The target is the crossover junction endodeoxyribonuclease from Schitoviridae.

Target sequence: MKTSLKIVGCDPSWRNWGIAIGNVSLATGDLKIIDMRVILTGIKEDHTKRKSQLDIESAELLCEGVRNAIDGADIVTVEVPYGSQNASAAKGQGICMGVLGSVKEDHFVYVTPQSVKKIIGDPKATKGDVVRWCVARHPEAPWPMHQGKVNISKAEHMADAIVSIYAAAQTKEFKQLISEYKNANQV

Starting nanobody, numbered sequentially along the chain: QVQLQESGGGLVQAGGSLRLSCAASGGTFSLYSMGWFRQAPGKEREFVAASDWDGDITYYADSVRGRFTISRDNAKNTVYLEMNSLKPEDTAVYYCAAVKGIIFTLSRESTYDFWGQGTQVTVSS

Predicted starting complex, target first:
């Protein structure tokens, strides 16, 4: 009998794709964040390759990393990126959408940037404020550290992935999935 | 700025039933998950039951599962706790609590932002 669900939150970014992996107790609703990752691309410049080849390699790294992270997940939550007026940002968003199209399954729940912002409830919240919000609620999560402090730049992407889980939980789709699992497991 | 007021407590014989109510004001009630907690004399406050903002998802402590039912009426801004088959060990002050837009960790006191004053339930043998 299943006692918990594996939930994976995603904050798509073609350079810094944030991932949070957690378990939700079906009996209590307790969410524990057990792993957090950032898929990094574009770290190594290779002057022997065209930019389009490097972009393909970035997409490959994202697909591989996302597939690995979501393996065995019961629910995946994803903030869908906005369209962009900037050509460079539009390319990054296009790569992210392509990755999502390649890896998506029926158990993906999509959220908007607006719904993610509503979770924090402060329109002036800084990236540090979002991290602190998540640390307060998940102090036992394996937060990345640098010199005795949370590494804000890595934690930022992981925290955004956690908030995508909270935003998805406001949707009817997510709640229906939870209810179905609870009913199937008599809790 | 949510204010919570419990009612419906009292004295009841073992095996009896009682329904607690918690009226909410000062916010948009339909955005809040609600929890019931209780504290017996000399003991720490413990989780009893919780409901998400629509009533679609509910959780219960093992000690009350099957005997207690949480429900809500968003038109009346009220959450209820129906208590059946009451036992002396259910004697406690019962508190309602609220949190906006969260369905996770509803069994933890720290999840909730707003608390009522409590209502006494006494179950005699």
């Amino acid at each position: 009998m299943k006692t918990s669900l594996k939930i994976v939150g995603c904050d798509p970014s073609w350079r810094n794709w944030g991932i949070a992996i957690g378990n939700v107790s079906l009996a209590t609703g307790d969410l524990k964040i057990i792993d957090m990752r950032v898929i990094l691309t574009g770290i190594k410049e290779d002057h022997t390759k065209r930019k389009s080849q490097l972009d393909i390699e970035s997409a490959e790294l994202l697909c591989e990393g996302v597939r690995n992270a979501i393996d065995g997940a019961d629910i995946v939550t994803v903030e869908v990126p906005y369209g962009s007026q900037n050509a460079s940002a539009a390319k990054g968003q296009g790569i992210c959408m392509g990755v999502l199209g390649s890896v998506k399954e029926d158990h993906f729940v999509y959220v908007t940037p607006q719904s993610v912002k509503k979770i924090i409830g402060d329109p002036k919240a800084t990236k540090g404020d979002v991290v602190r919000w998540c640390v307060a609620r998940h102090p036992e999560a394996p937060w990345p550290m640098h010199q005795g402090k949370v590494n804000i730049s890595k934690a930022e992407h992981m925290a955004d992935a956690i908030v995508s889980i909270y935003a998805a939980a406001q949707t009817k789709e997510f709640k229906q999935l939870i209810s179905e699992y609870k009913n199937a497991n008599q809790v | 700025q949510v204010q919570l007021q419990e009612s419906g407590g009292g004295l009841v014989q073992a095996g009896g039933s009682l329904r607690l109510s918690c009226a909410a004001s000062g916010g948009t009630f339909s955005l809040y998950s609600m929890g019931w907690f209780r504290q017996a004399p000399g003991k720490e406050r413990e989780f009893v039951a919780a409901s998400d903002w629509d009533g679609d998802i509910t959780y219960y402590a093992d000690s009350v599962r099957g005997r207690f039912t949480i429900s809500r009426d968003n038109a009346k801004n009220t959450v209820y706790l129906e208590m059946n088959s009451l036992k002396p060990e259910d004697t406690a002050v019962y508190y309602c609590a609220a949190v906006k837009g969260i369905i996770f960790t509803l069994s933890r006191e720290s999840t909730y932002d707003f608390w009522g004053q409590g209502t006494q339930v006494t179950v005699s043998s």

All structures and binding outcomes described here come from computation, not from measurement.

## Trial 1: W53→Y and F104→V

If we introduce W53→Y and F104→V into the binder, we see much looser predicted binding. In the starting design, W53 in CDR2 lies against target Q170 and K175, while F104 in CDR3 fills a hydrophobic patch formed by target V24, L31, I165, Y166, A169 and F174. The variant cannot be placed reliably on the target. Valine is probably too small for that patch, although either substitution could be responsible. Neither is kept.

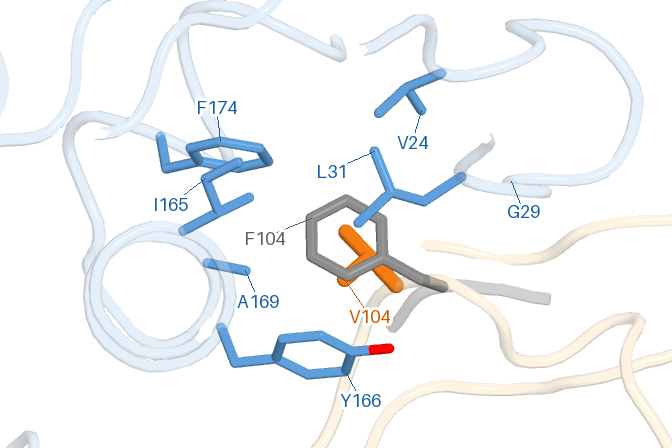
F104→V beside target V24, L31, I165, Y166, A169 and F174, with the old side chain gray, the new one orange and target residues blue. Each close-up shows one of several predicted models, with close polar atoms joined by dashes; some don't hold up in repeat predictions, and the text doesn't count them.

## Trial 2: W53→G

According to the structural model, W53→G decreases binding to the target. The broad indole ring covers target Q170 and K175, whereas glycine only grazes K175. Binder D54 and D56 gain salt bridges to target K172, but these apparently do not repay the lost packing. The starting design remains the best design so far.

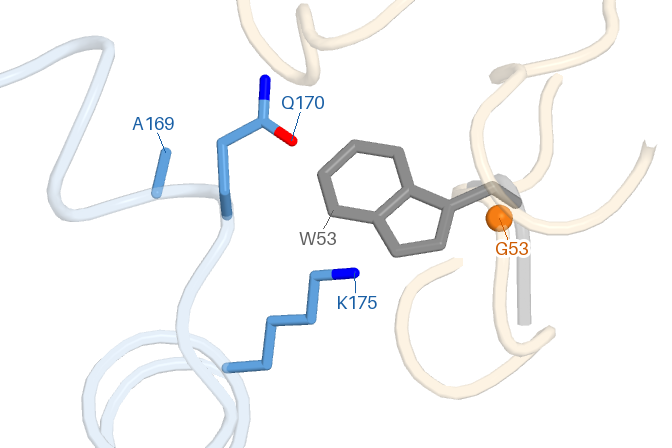
W53→G with target A169, Q170 and K175.

## Trial 3: D54→G and I57→T

Here D54→G and I57→T are examined, and predicted binding is greatly diminished. In CDR2, D54 forms a salt bridge with target K175, and I57 rests against K175, I178 and K182 along the same target helix. No dependable binding arrangement emerges for the variant. Removing a charge and a hydrophobic contact together plausibly undermines the loop's hold, and both substitutions are dropped.

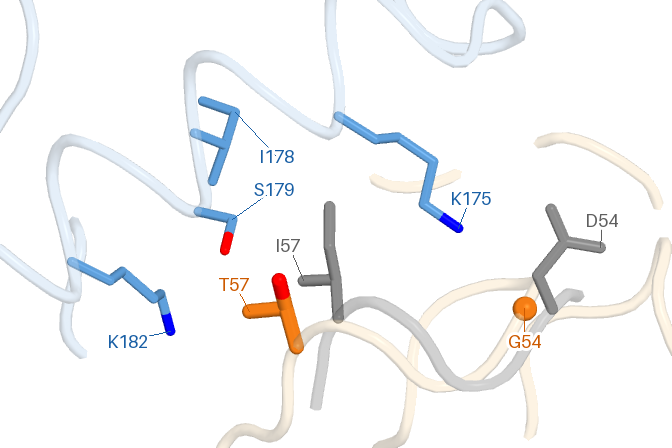
D54→G and I57→T near target K175, I178, S179 and K182.

## Trial 4: S107→P

S107→P is evaluated for its effect on binding, and the prediction is strongly unfavorable. In CDR3, proline packs against target T28, which serine only brushes, and binder R108 gains a hydrogen bond to the backbone of target L31. In CDR2, however, D56 and T58 lose their backbone hydrogen bonds to target S179 and K182. Proline's constrained backbone may shift how the whole binder sits, so that a local gain costs contacts elsewhere. Serine stays.

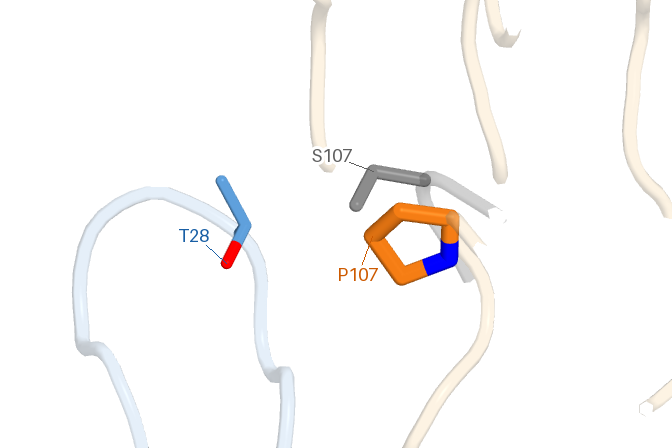
S107→P next to target T28.

## Trial 5: D56→I and S110→E

If we introduce D56→I and S110→E, we see tighter predicted binding. Binder position 56 gives up its salt bridge to target K175, but isoleucine packs against target K172, K175 and Q176 and preserves the backbone hydrogen bond to S179. Binder D52 and I103 also settle against K175, while binder T105 loses its backbone hydrogen bond to target G29.

Lysine has a hydrocarbon stem as well as a charged tip. With binder D52 and D54 already pairing with the tip, covering the stem may be worth more than another carboxylate. Binder position 110 makes no lasting target contact before or after, so I56 is the likelier contributor, though it is not tested alone. Both substitutions are carried forward.

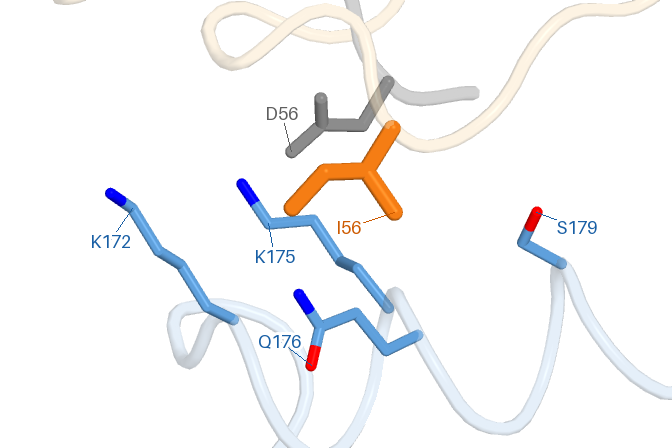
D56→I among target K172, K175, Q176 and S179.

## Trial 6: I102→N

According to the structural model, I102→N increases binding to the target. This CDR3 isoleucine touches target Y166 in the starting design, but it has no persistent target contact in the best design so far, and neither does asparagine. The contacts therefore do not explain the gain. N102 joins I56 and E110 in the best design so far.

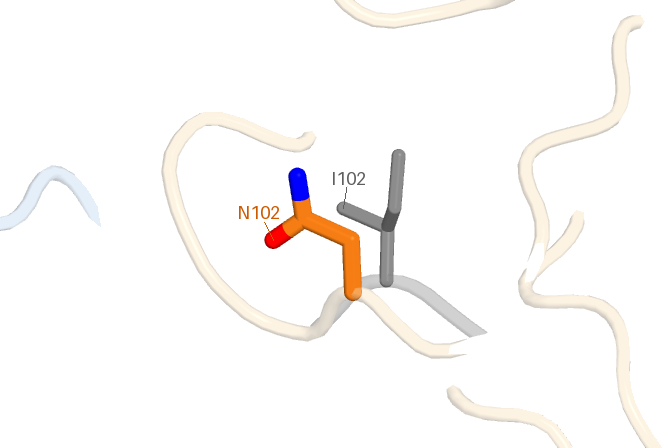
I102→N, with no target residue close enough to be drawn.

## Trial 7: I56→P and I103→V

Here I56→P and I103→V are examined, and modelled binding falls sharply. Proline loses the packing against target K172, K175 and Q176, along with the backbone hydrogen bond to target S179. In CDR3, I103 reaches target A169, F174 and K175, but valine, one carbon smaller, retains only A169. Both loops thus lose contact with K175, which a new hydrogen bond from binder R108 to the backbone of target R137 does not appear to offset. Both isoleucines stay.

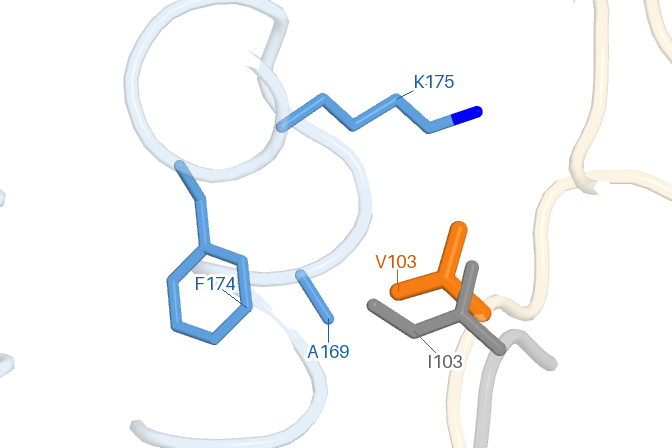
I103→V with target A169, F174 and K175.

## Trial 8: D52→S and Y59→N

D52→S and Y59→N are evaluated together, and the computed effect on binding is strongly unfavorable. Binder D52 packs against target K175 and forms a salt bridge with it. Further along CDR2, Y59 spans from target A27, T28 and G29 to K182. Serine lacks the charge and asparagine the aromatic surface, but the variant has no trustworthy bound structure to show which matters more. The pair is discarded.

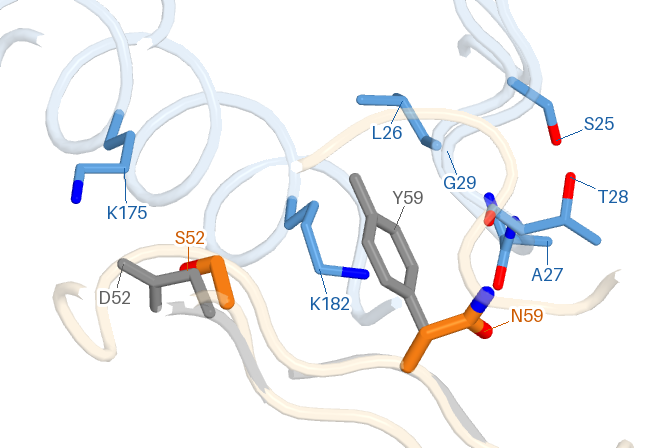
D52→S and Y59→N laid onto the earlier design's pose, near target S25 to G29, K175 and K182.

## Trial 9: Y59→N and G101→T

If we introduce Y59→N with G101→T, we see looser predicted binding. Asparagine makes hydrogen bonds to target K182 and the backbone of T28 and G29, yet keeps the tyrosine's packing only at T28. In CDR3, T101 preserves glycine's backbone hydrogen bond to target Q170. Meanwhile, binder D54, I56 and I57 lose contacts with target K172, S179 and K182, respectively. The new hydrogen bonds seem a poor exchange for the ring, although threonine may share the blame. Neither substitution is kept.

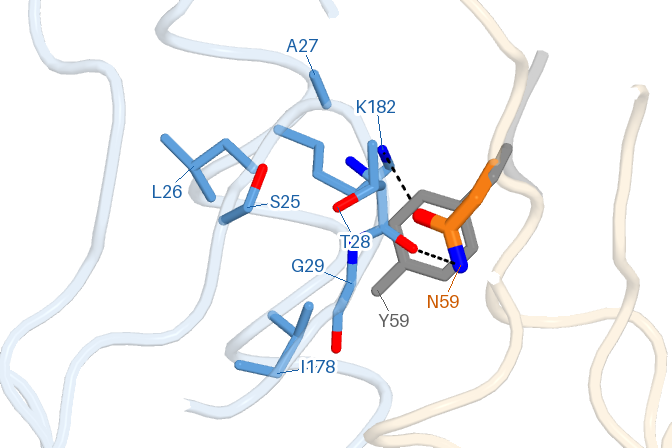
Y59→N beside target S25 to G29, I178 and K182.

## Trial 10: D54→S and Y59→M

According to the structural model, D54→S with Y59→M greatly decreases binding. Binder D54 lies against target K172 and pairs with the charge of K175, which neutral serine cannot do. Methionine is hydrophobic, but its flexible chain may be a poor replacement for a flat ring between target A27 to G29 and K182. These remain inferences, since the variant's placement is uncertain. D54 and Y59 stay.

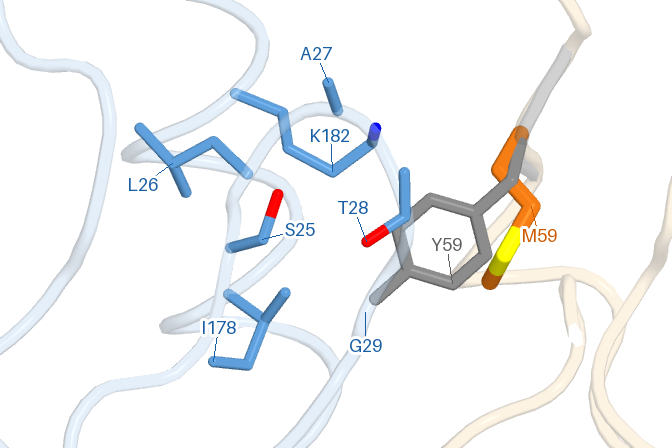
Y59→M laid onto the earlier design's pose, with target S25 to G29, I178 and K182.

## Trial 11: D54→P and I56→S

Here D54→P and I56→S are examined, and predicted binding is much diminished. Proline gives up the salt bridge to target K175 and the contact with K172, while serine merely skims target K175 and S179. Binder D52 and I103 also stop packing against K175. Hydrogen bonds appear from binder W53, Y60 and R108 to target K175, A27 and R137, respectively, but they seem unable to replace a close fit around the lysine. The best design so far is unchanged.

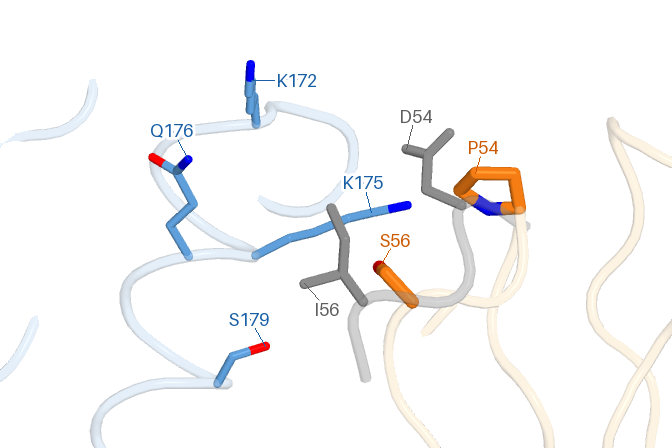
D54→P and I56→S near target K172, K175, Q176 and S179.

## Trial 12: I56→T and I103→Y

I56→T and I103→Y are evaluated for their effect on binding, and the prediction is strongly unfavorable. Threonine is branched like isoleucine but smaller and more polar, and it makes only glancing contact with target K175 and S179. Tyrosine keeps target A169 and K175 but, despite its size, loses F174. Binder D52, D54 and I57 also lose packing along the target helix, suggesting a disturbed fit, even as binder R108 gains hydrogen bonds to the target backbone. Neither substitution is carried forward.

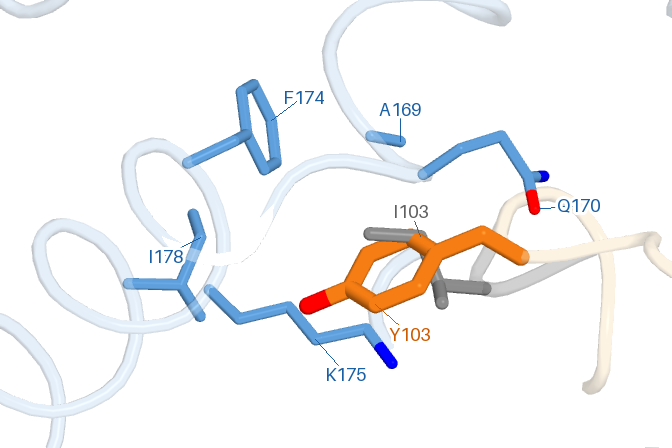
I103→Y among target A169, Q170, F174, K175 and I178.

## Trial 13: I57→T

If we introduce I57→T alone, we see much looser predicted binding. Isoleucine's packing against target K175, I178 and K182 shrinks to a faint touch on K175. Binder D52 and W53 also lose packing against that lysine, and binder D54 against target K172. Binder R108 gains hydrogen bonds to the backbone of target L31 and R137, again without rescuing the design. Separated from its partner in trial 3, this substitution suggests that a nonpolar side chain here helps seat all of CDR2. I57 stays.

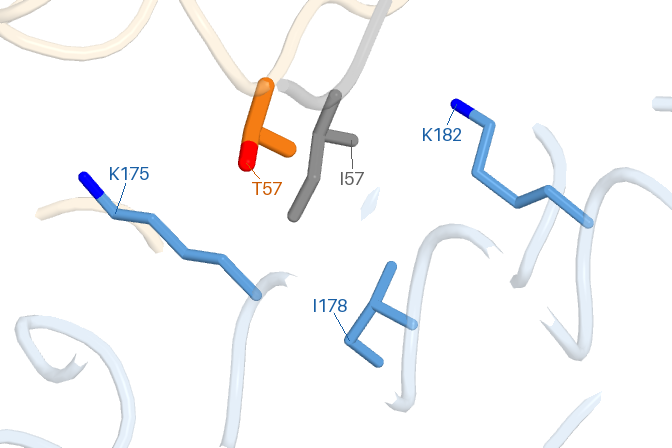
I57→T with target K175, I178 and K182.

## Trial 14: T105→G and L106→I

According to the structural model, T105→G with L106→I increases binding. In CDR3, T105 only brushes target G29 and D30, whereas glycine restores the backbone-to-backbone hydrogen bond with G29 lost in trial 5. Binder position 106 scarcely meets target T28 with either side chain, but binder S107 now packs against T28 and hydrogen-bonds to its backbone. Glycine's small size and flexibility may let the loop approach more closely, though the two substitutions are not tested separately. Both enter the best design so far.

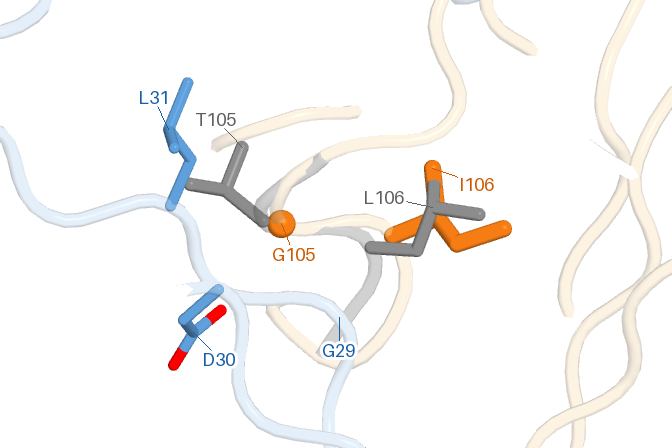
T105→G and L106→I beside target G29, D30 and L31.

## Trial 15: D52→N

Here D52→N is examined, and computed binding is greatly diminished. Asparagine has nearly the shape of aspartate but no charge, and the salt bridge and packing with target K175 give way to a marginal contact. Binder D54 shifts its packing from target K172 to K175, and binder I56 loses its backbone hydrogen bond to target S179. So large an effect from so similar a residue points to the importance of the negative charge. D52 stays.

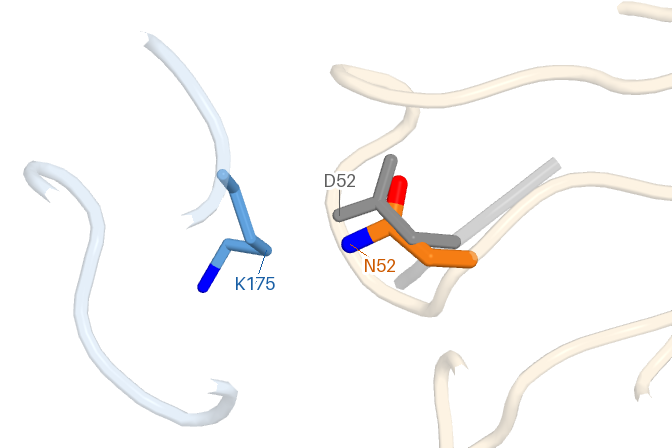
D52→N next to target K175.

## Trial 16: D52→K

D52→K is evaluated for its effect on binding, and the prediction is strongly unfavorable. A longer, positive side chain replaces the carboxylate paired with target K175, and no convincing bound arrangement is found. Repulsion between the lysines is plausible, although the asparagine result suggests that losing the salt bridge is damaging enough. Aspartate is again retained.

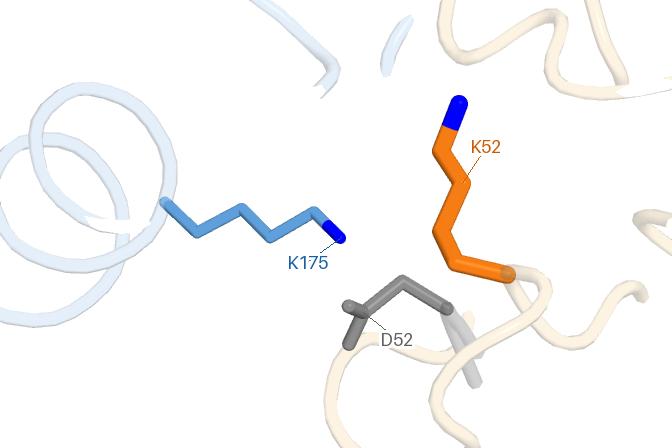
D52→K with target K175.

## Trial 17: F104→M

If we introduce F104→M, we see much looser predicted binding. Methionine still reaches target V24, L31, Y166 and A169 but misses I165 and F174. Binder R108 gains packing against target D30, while binder D54, I56 and I57 lose contacts along the target helix. Hydrophobicity alone seems insufficient here: the patch appears to need the breadth and rigidity of the ring, a reading consistent with the valine variant in trial 1. F104 stays.

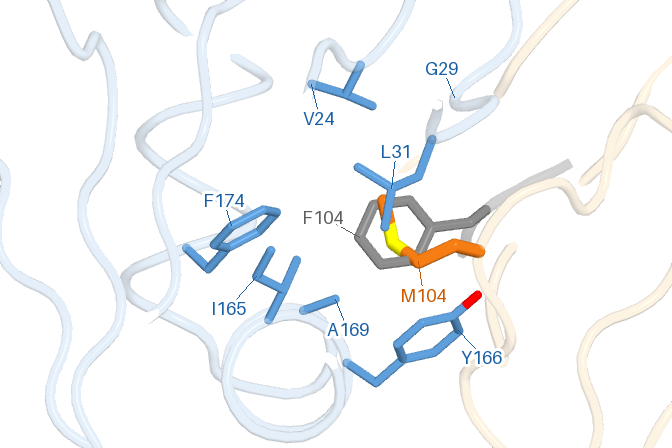
F104→M among target V24, L31, I165, Y166, A169 and F174.

## The resulting design

The best design overall comes from trial 14 and carries D56→I, I102→N, T105→G, L106→I and S110→E. It is predicted to bind far better than the starting nanobody, and its interface is modelled with confidence.

Final sequence: QVQLQESGGGLVQAGGSLRLSCAASGGTFSLYSMGWFRQAPGKEREFVAASDWDGIITYYADSVRGRFTISRDNAKNTVYLEMNSLKPEDTAVYYCAAVKGNIFGISREETYDFWGQGTQVTVSS

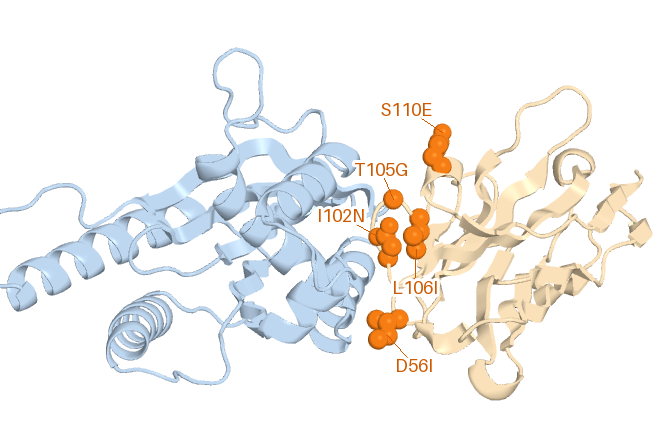
The final complex, with the target pale blue, the binder pale orange and the side chains that differ from the start as orange spheres.

## What the target wants from a binder

The predictions favor a binder that surrounds target K175 with both charge and nonpolar surface. Binder D52 and D54 supply the salt bridges, while W53, I56, I57 and I103 pack against the lysine and its helical neighbors. Single substitutions give the clearest support for aspartate at 52, a large side chain at 53 and isoleucine at 57; the evidence at 54, 56 and 103 comes from pairs.

They also favor phenylalanine at binder position 104 for the hydrophobic patch and, less certainly, tyrosine at 59 between target A27 to G29 and K182. Glycine at 105, tested together with I106, suits a close backbone approach to target G29, with binder S107 against T28 and binder R108 paired with target D30.

The substitutions to avoid are those that neutralize or reverse the charge facing K175, shrink the packing side chains or make them polar, or put proline into the contact loops at the positions tried. Extra hydrogen bonds elsewhere do not improve predicted binding in these trials when CDR2 loses contacts with the target helix.